Antibody variants against peptide methionine sulfoxide reductase

The target is peptide methionine sulfoxide reductase from Alphaproteobacteria: MSADDMKAFIAALDRLPTGYGEGSYRGVRWGATLSVSADAKRRWLWGEALDGSFTVSFNLYMLAAGPALRPCEMPAADVIAFVLGYVPDAAA

The starting antibody Fv, numbered sequentially along its heavy and light chains, is: VH: QVQLVQSGAEVKKPGASVKVSCKASGYTSPGFTNHWVRQAPGQGLEWMGRIGALSGYTKYAPRLQDRVTMTRDTSTSTVYMELSSLRSEDTAVYYCARWQFDEENPGSLVYYWGQGTTVTVSS VL: DVVMTQSPLSLPVTLGQPASISCKSSQSLLHSDGESYLNWFQQRPGQSPRRLIYKVSNRLSGVPDRFSGSGSGTDFTLKISRVEAEDVGVYYCMQWDQNPWTFGQGTRLEIK

Modelled complex:
């Protein structure tokens, strides 16, 4: 993942509300819980398509060497596409 | 540490239903999925399906989808698996499993397993 | 469904000798990201299953380094470099690339 791509990913992730919320991704309703550590060095998300078709999970670590995306046993491309394309409900 | 405690053994007749519970206790993560896996006597493991932690949505093995229902009660941290129209080949040990973030291996999941519930289907 | 076929189904081994378990899938497990989503589990007598390895070769914390996994596509192998008494049990491969998730039929490892 390039530095520009990582910057865009983090910007998209930072627009998501923390805690549990619902929204849409590619025409499907989703629930997602975004968590942030007290020192802001770890963000993590658990998302589920509300039709049971798919799950997204990852950690993002803000390391001295730079941000590090850690998908949870799933393709990084699926994580990235979700975060970039997920639209949380209007409370945002 | 999470512990999963399942309900006790069941003896059923063909055509009946069985509902197995799995209660989680101890540390909990906001992100997890509950799975059910069964094992017939002397046989291997069969994945039955999963239920989402917060959504409650389910995905079932197609072979079982007409007979299996998975539900949850978030207030008691308990998930349920119900199998209807029981047959002798449904005799098995039924395991619940919980897959959640692994704090020791970033990018991995930790798997917690219940003790298993023996269901015997006999006439 | 993706069928996972293990061989051998019974594996008697002398203590301290190597063991090797084959797992073959009916379809390629090679995902578009270049990874294969293949687990190895161990079930000791009277216990619930325990995951040893994920994504072919990644050993979980607490799993001895005498366990290793390899393979790609449709052919996967679990190796134990030096079998110990505590390794007795049944070993399963499992794929989570496609629904439904499926296990191999198991390989029973026993000490001769």
């Amino acid at each position: 993942m390039s530095a520009d791509d990582m910057k865009a990913f983090i910007a998209a992730l930072d627009r998501l509300p923390t805690g549990y919320g619902e929204g849409s991704y590619r025409g499907v309703r989703w629930g997602a819980t975004l968590s942030v550590s007290a020192d802001a060095k770890r963000r993590w998300l658990w998302g589920e398509a509300l039709d049971g078709s798919f799950t997204v999970s990852f950690n993002l670590y803000m390391l001295a060497a730079g941000p590090a995306l850690r998908p949870c046993e799933m393709p990084a491309a699926d994580v990235i596409a979700f975060v970039l394309g997920y639209v949380p409900d209007a409370a945002a | 540490q999470v512990q999963l405690v399942q309900s006790g053994a069941e003896v059923k007749k063909p055509g009946a239903s069985v509902k197995v519970s799995c209660k989680a206790s101890g540390y909990t993560s906001p992100g997890f999925t509950n799975h059910w896996v069964r094992q017939a006597p002397g046989q291997g493991l069969e994945w039955m399906g999963r239920i989402g932690a917060l959504s409650g949505y389910t995905k079932y093995a197609p072979r079982l989808q007409d007979r299996v229902t998975m539900t949850r009660d978030t207030s008691t941290s308990t998930v349920y698996m119900e199998l209807s129209s029981l047959r002798s080949e449904d005799t098995a040990v039924y395991y619940c499993a919980r897959w959640q973030f692994d704090e020791e291996n970033p990018g991995s999941l930790v798997y917690y397993w219940g003790q298993g519930t023996t269901v015997t289907v006999s006439s | 469904d993706v069928v996972m076929t293990q061989s051998p189904l019974s594996l008697p081994v002398t203590l301290g000798q190597p063991a090797s378990i084959s797992c073959k899938s009916s379809q390629s497990l090679l995902h578009s990201d270049g990874e294969s989503y293949l687990n190895w589990f161990q079930q000791r007598p009277g216990q619930s299953p325990r995951r040893l390895i994920y994504k072919v070769s990644n050993r979980l914390s607490g799993v001895p380094d005498r366990f290793s996994g390899s393979g790609s596509g449709t052919d996967f192998t679990l190796k134990i470099s030096r079998v110990e008494a505590e390794d007795v049990g049944v070993y399963y491969c499992m794929q989570w690339d496609q629904n439904p998730w499926t296990f191999g039929q198991g390989t029973r490892l026993e000490i001769k």

All structures and binding outcomes here are computed estimates that no experiment has tested.

Q: Heavy Ala53, in CDR-H2, hydrogen-bonds through its backbone to target Glu48. Should the A53S mutant bind worse than the starting design?

A: No, it is predicted to bind better and becomes the baseline. Ser53 keeps the bond, while heavy Pro30 gains contact with target Thr33 and heavy Phe101 with target Leu45. The benefit may come indirectly, from how the loops settle.

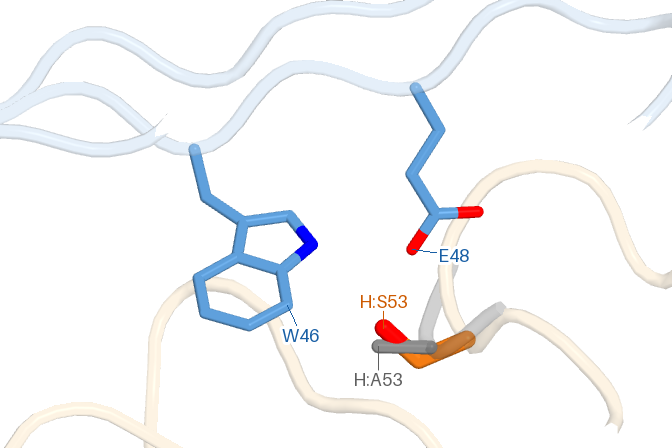
Heavy A53S is shown with the old side chain gray, the new one orange, and target Trp46 and Glu48 blue. Only one of the repeated predictions is pictured each time, with dashes for its possible hydrogen bonds; the text counts only contacts that most of the models share.

Q: Heavy Phe101, in CDR-H3, nestles against target Trp44, Leu45, Trp46, Ser57 and Cys72. Does F101Y weaken or strengthen the association?

A: It weakens the predicted association greatly, so Phe101 stays. Tyr101 cannot be placed reliably in the model. Perhaps this largely nonpolar site has no room or bonding partner for the added hydroxyl.

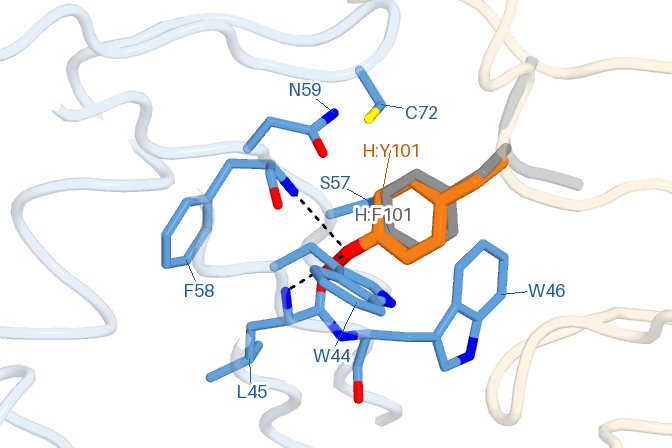
Heavy F101Y is shown among target residues including Trp44, Trp46, Ser57 and Cys72.

Q: Heavy Tyr57, in CDR-H2, lies against target Asp51 and Gly52 and hydrogen-bonds to the Asp51 backbone. Does Y57A improve the fit at the interface?

A: Yes, predicted binding improves, and this mutant becomes the baseline. Ala57 only grazes target Leu50, Asp51 and Gly52. A bulky ring beside this target loop may cost more than its contacts repay.

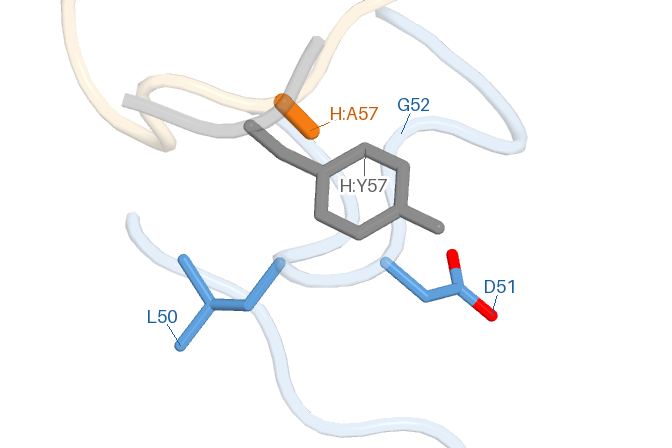
Heavy Y57A is shown beside target Leu50, Asp51 and Gly52.

Q: Light Tyr54, a framework residue, rests on target Glu73. Would Y54K make the binder better?

A: Probably not; predicted binding looks unchanged, and the baseline stands. Lys54 still touches Glu73 but forms no salt bridge, which may be why its charge adds nothing. Nearby, heavy Trp99 gains contact with that glutamate as heavy Leu109 loses its packing there.

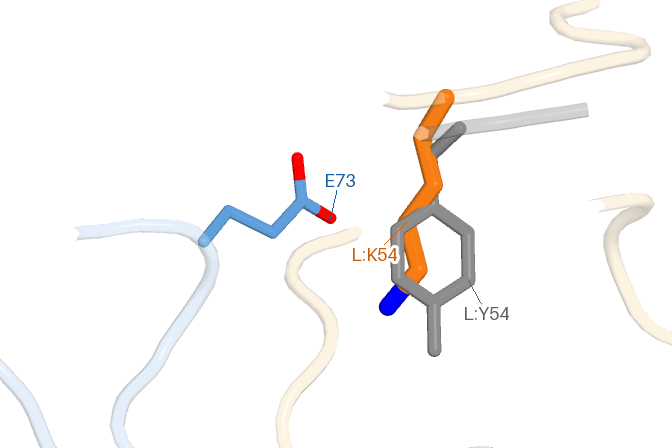
Light Y54K is shown beside target Glu73.

Q: Heavy Ser53 makes a backbone hydrogen bond to target Glu48. How is binding affected by S53D?

A: Hardly at all in the prediction, so Ser53 stays. Asp53 has no lasting target contact, and heavy Leu54 loses some of its own, but heavy Gly31, Phe32 and Thr33 engage target Trp46. The gains and losses plausibly cancel.

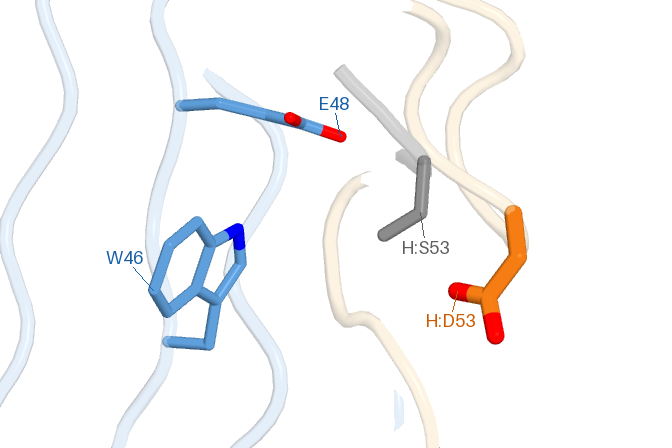
Heavy S53D is shown with target Trp46 and Glu48.

Q: Heavy Trp99, in CDR-H3, only brushes target Trp46. What would you expect from W99E?

A: Expect stronger binding, probably; the swap joins the baseline. Glu99 also makes little contact, so its own interactions do not explain the gain. Elsewhere, heavy Ala57 meets target Leu50 and heavy Pro106 meets target Arg70, while heavy Ser55 loses packing against target Glu48. Removing the large ring may let the loops resettle.

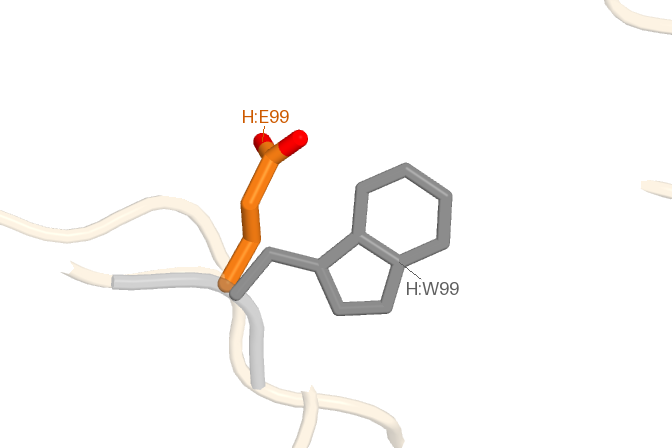
Heavy W99E is shown with no target residue near enough to draw.

Q: Light Tyr37, in CDR-L1, sits against target Met74 and Pro75. Should the Y37W mutant bind worse than the baseline?

A: No, it is expected to bind about as well, and Tyr37 stays. Trp37 covers the same two residues, suggesting that either aromatic ring suits this nonpolar patch. Some heavy-chain contacts rearrange around target Trp46 and Glu48.

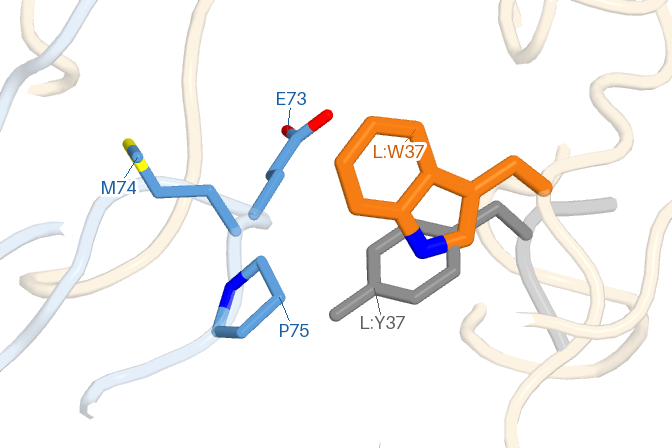
Light Y37W is shown with target Glu73, Met74 and Pro75.

Q: Heavy Pro106, in CDR-H3, touches target Tyr61 and Arg70. Does P106M weaken or strengthen the association?

A: It is predicted to do neither and is set aside. Met106 keeps both contacts, so its longer side chain seems to offer little extra. Among other shifts, heavy Gly107 loses its backbone bond to target Glu73, while heavy Pro30 gains one to target Thr33.

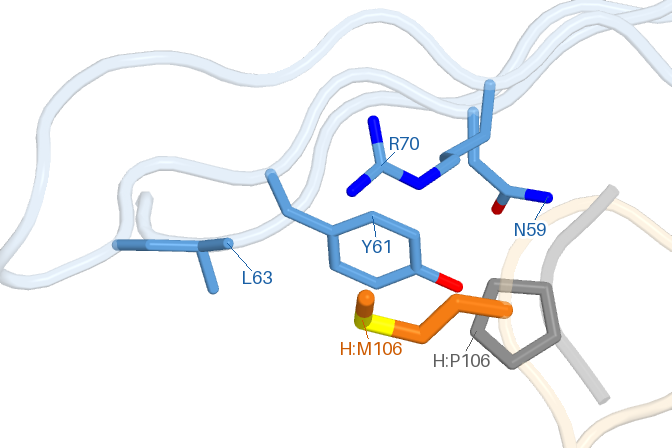
Heavy P106M is shown with target Asn59, Tyr61, Leu63 and Arg70.

Q: Heavy Phe101 contacts target Trp44, Leu45, Trp46, Ser57 and Cys72. Does F101H improve complementarity there?

A: No, modeled binding worsens, and the baseline stands. His101 retains only target Trp44 and Cys72. Its smaller, more polar ring probably fills the site poorly. Together with the tyrosine mutant, this suggests a preference for a nonpolar ring of phenylalanine's size.

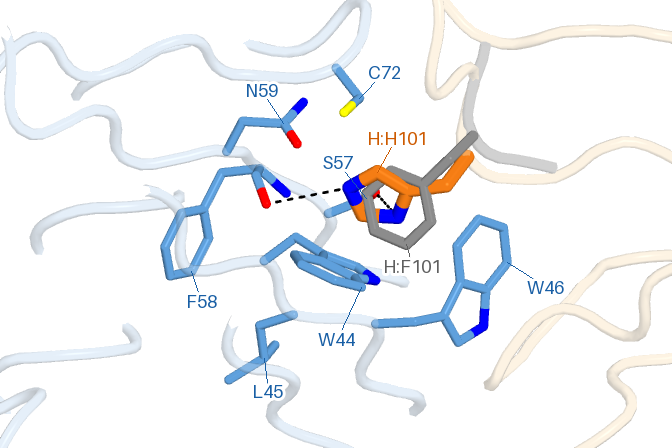
Heavy F101H is shown among target residues including Trp44, Leu45, Trp46 and Cys72.

Q: In CDR-H1, heavy Gly31 skims target Trp46, and heavy Phe32 skims target Trp46 and Glu48. Would G31S+F32W make the binder better?

A: Probably not; the prediction is about level, and neither swap is kept. Ser31 now rests against target Trp46, Trp32 remains at the fringe, and heavy Lys59 reaches target Gly52. The added bulk apparently finds little useful surface.

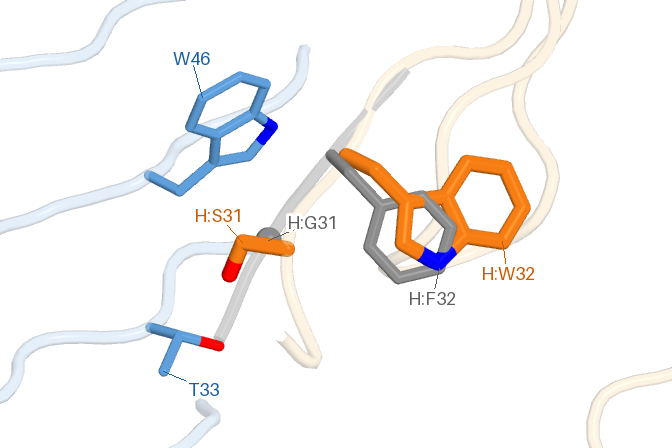
Heavy G31S+F32W is shown with target Thr33 and Trp46.

Q: Heavy Leu54, in CDR-H2, contacts target Tyr20, Ala32, Trp46 and Glu48, and its backbone hydrogen-bonds to Glu48. How is binding affected by L54Q?

A: It isn't, really, according to the model, so Leu54 stays. Gln54 keeps target Tyr20 and hydrogen-bonds to target Thr33. That polar contact may offset what is lost.

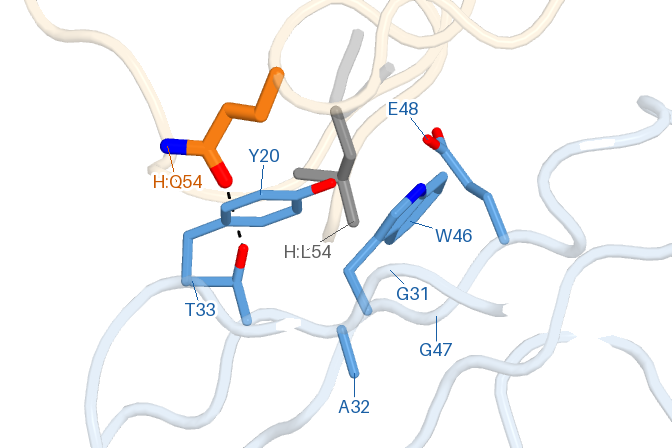
Heavy L54Q is shown among target residues including Tyr20, Thr33, Trp46 and Glu48.

Q: What would you expect if the same heavy Leu54, lying against target Tyr20, Ala32, Trp46 and Glu48, received the swap L54D?

A: Expect roughly unchanged binding; the baseline stands. Like glutamine, Asp54 touches target Tyr20 and bonds to target Thr33. Heavy Thr33 gains hydrogen bonds to target Trp46 and Glu48, while heavy Ser53 loses its bond to the latter. This position does not seem to require a hydrophobic side chain.

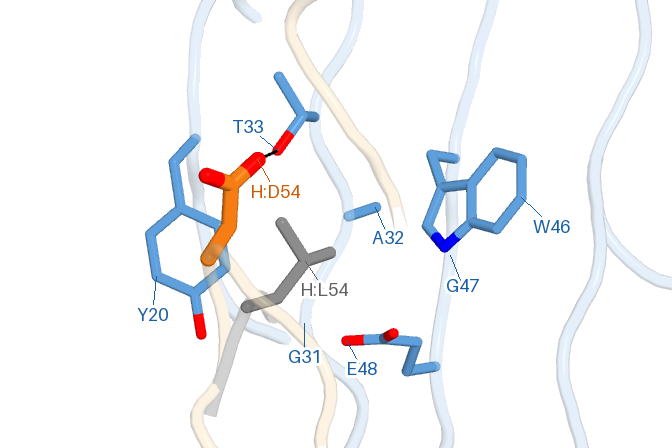
Heavy L54D is shown among target residues including Tyr20, Ala32, Thr33 and Glu48.

Q: Heavy Ser108, in CDR-H3, has only glancing contact with target Cys72 and Glu73. Should the S108K mutant bind worse than the baseline?

A: No, its computed binding is about the same, and Ser108 stays. Lys108 merely brushes Glu73, though heavy Lys59 gains contact with target Gly52. Opposite charges probably help little unless they pair closely.

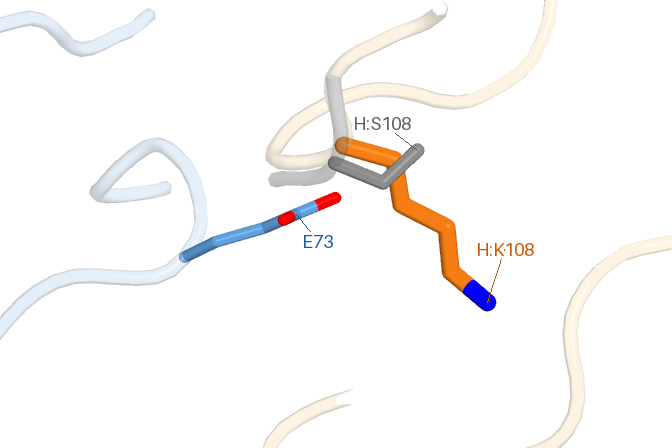
Heavy S108K is shown beside target Glu73.

Q: Heavy Leu54 touches target Tyr20, Ala32, Trp46 and Glu48, whereas light Asp97, in CDR-L3, has no consistent target contact. Does heavy L54K + light D97P weaken or strengthen the association?

A: It strengthens the predicted association, and both swaps enter the baseline. Lys54 touches only target Tyr20, and Pro97 has no regular partner on the target. Heavy Lys59 gains target Gly52, and light Tyr37 gains target Glu73. Lysine may suit the aromatic ring, or proline may stiffen its loop, but neither swap is tested alone, so neither can take the credit.

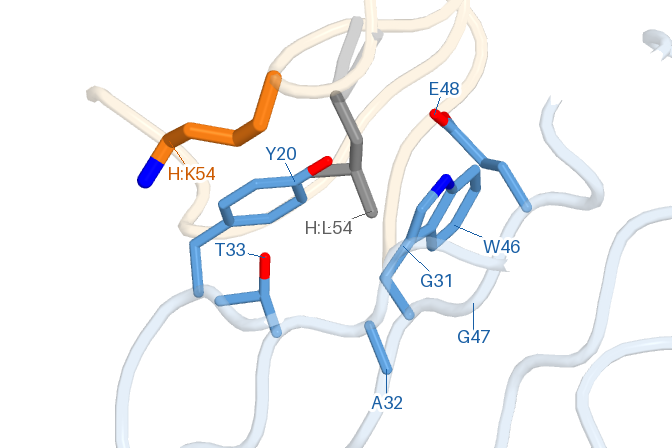
Heavy L54K is shown among target residues including Tyr20, Thr33, Trp46 and Glu48.

Q: Light Tyr54 leans on target Glu73. Does Y54D improve complementarity at the interface?

A: No, predicted binding is about unchanged, and Tyr54 stays. Asp54 keeps the contact despite bringing two negative charges close. Heavy Phe101 gains target Phe58 and Asn59, while heavy Pro106 loses target Arg70. With lysine also tolerated, charge seems to matter little here.

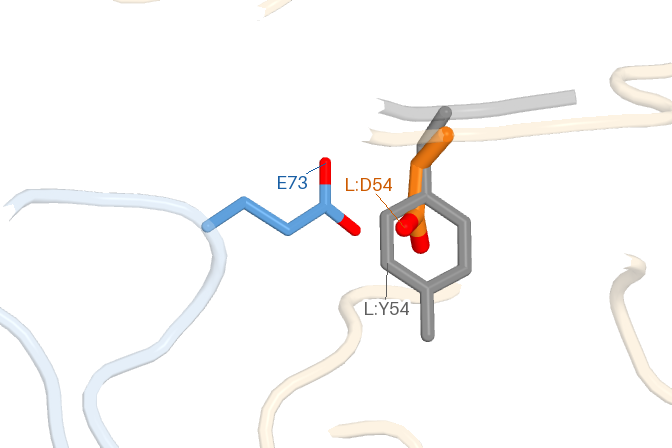
Light Y54D is shown beside target Glu73.

The best design overall carries heavy A53S+L54K+Y57A+W99E and light D97P, and is predicted to bind far better than the start: VH: QVQLVQSGAEVKKPGASVKVSCKASGYTSPGFTNHWVRQAPGQGLEWMGRIGSKSGATKYAPRLQDRVTMTRDTSTSTVYMELSSLRSEDTAVYYCAREQFDEENPGSLVYYWGQGTTVTVSS VL: DVVMTQSPLSLPVTLGQPASISCKSSQSLLHSDGESYLNWFQQRPGQSPRRLIYKVSNRLSGVPDRFSGSGSGTDFTLKISRVEAEDVGVYYCMQWPQNPWTFGQGTRLEIK

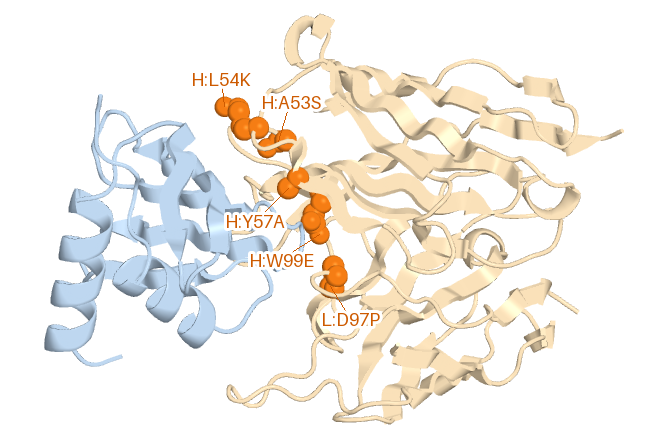
The final complex is shown with the target pale blue, the binder pale orange, and side chains that differ from the start as orange spheres.

The predictions favor a binder that sets heavy Phe101 against target Trp44, Trp46, Ser57 and Cys72. In the confidently modeled final interface, heavy Glu103 forms a salt bridge with target Arg42, and heavy Pro106 meets target Tyr61 and Arg70. Target Glu73 is held by a salt bridge from light Arg51 and backbone bonds from heavy Gly107 and Leu109. Aromatic light Tyr37 and Trp96 cover target Met74 and Pro75, while the small polar heavy Thr33 and Ser55 bond to target Glu48. Most of these positions are never varied, so their importance is inferred from contacts.

Around this core, the predictions favor serine over alanine at heavy 53, alanine over tyrosine at heavy 57, glutamate over tryptophan at heavy 99, and heavy Lys54 together with light Pro97. They offer no reward for extra bulk at light 37 or heavy 106, or for a positive charge at light 54 or heavy 108. Above all, they argue against replacing heavy Phe101 with a more polar ring.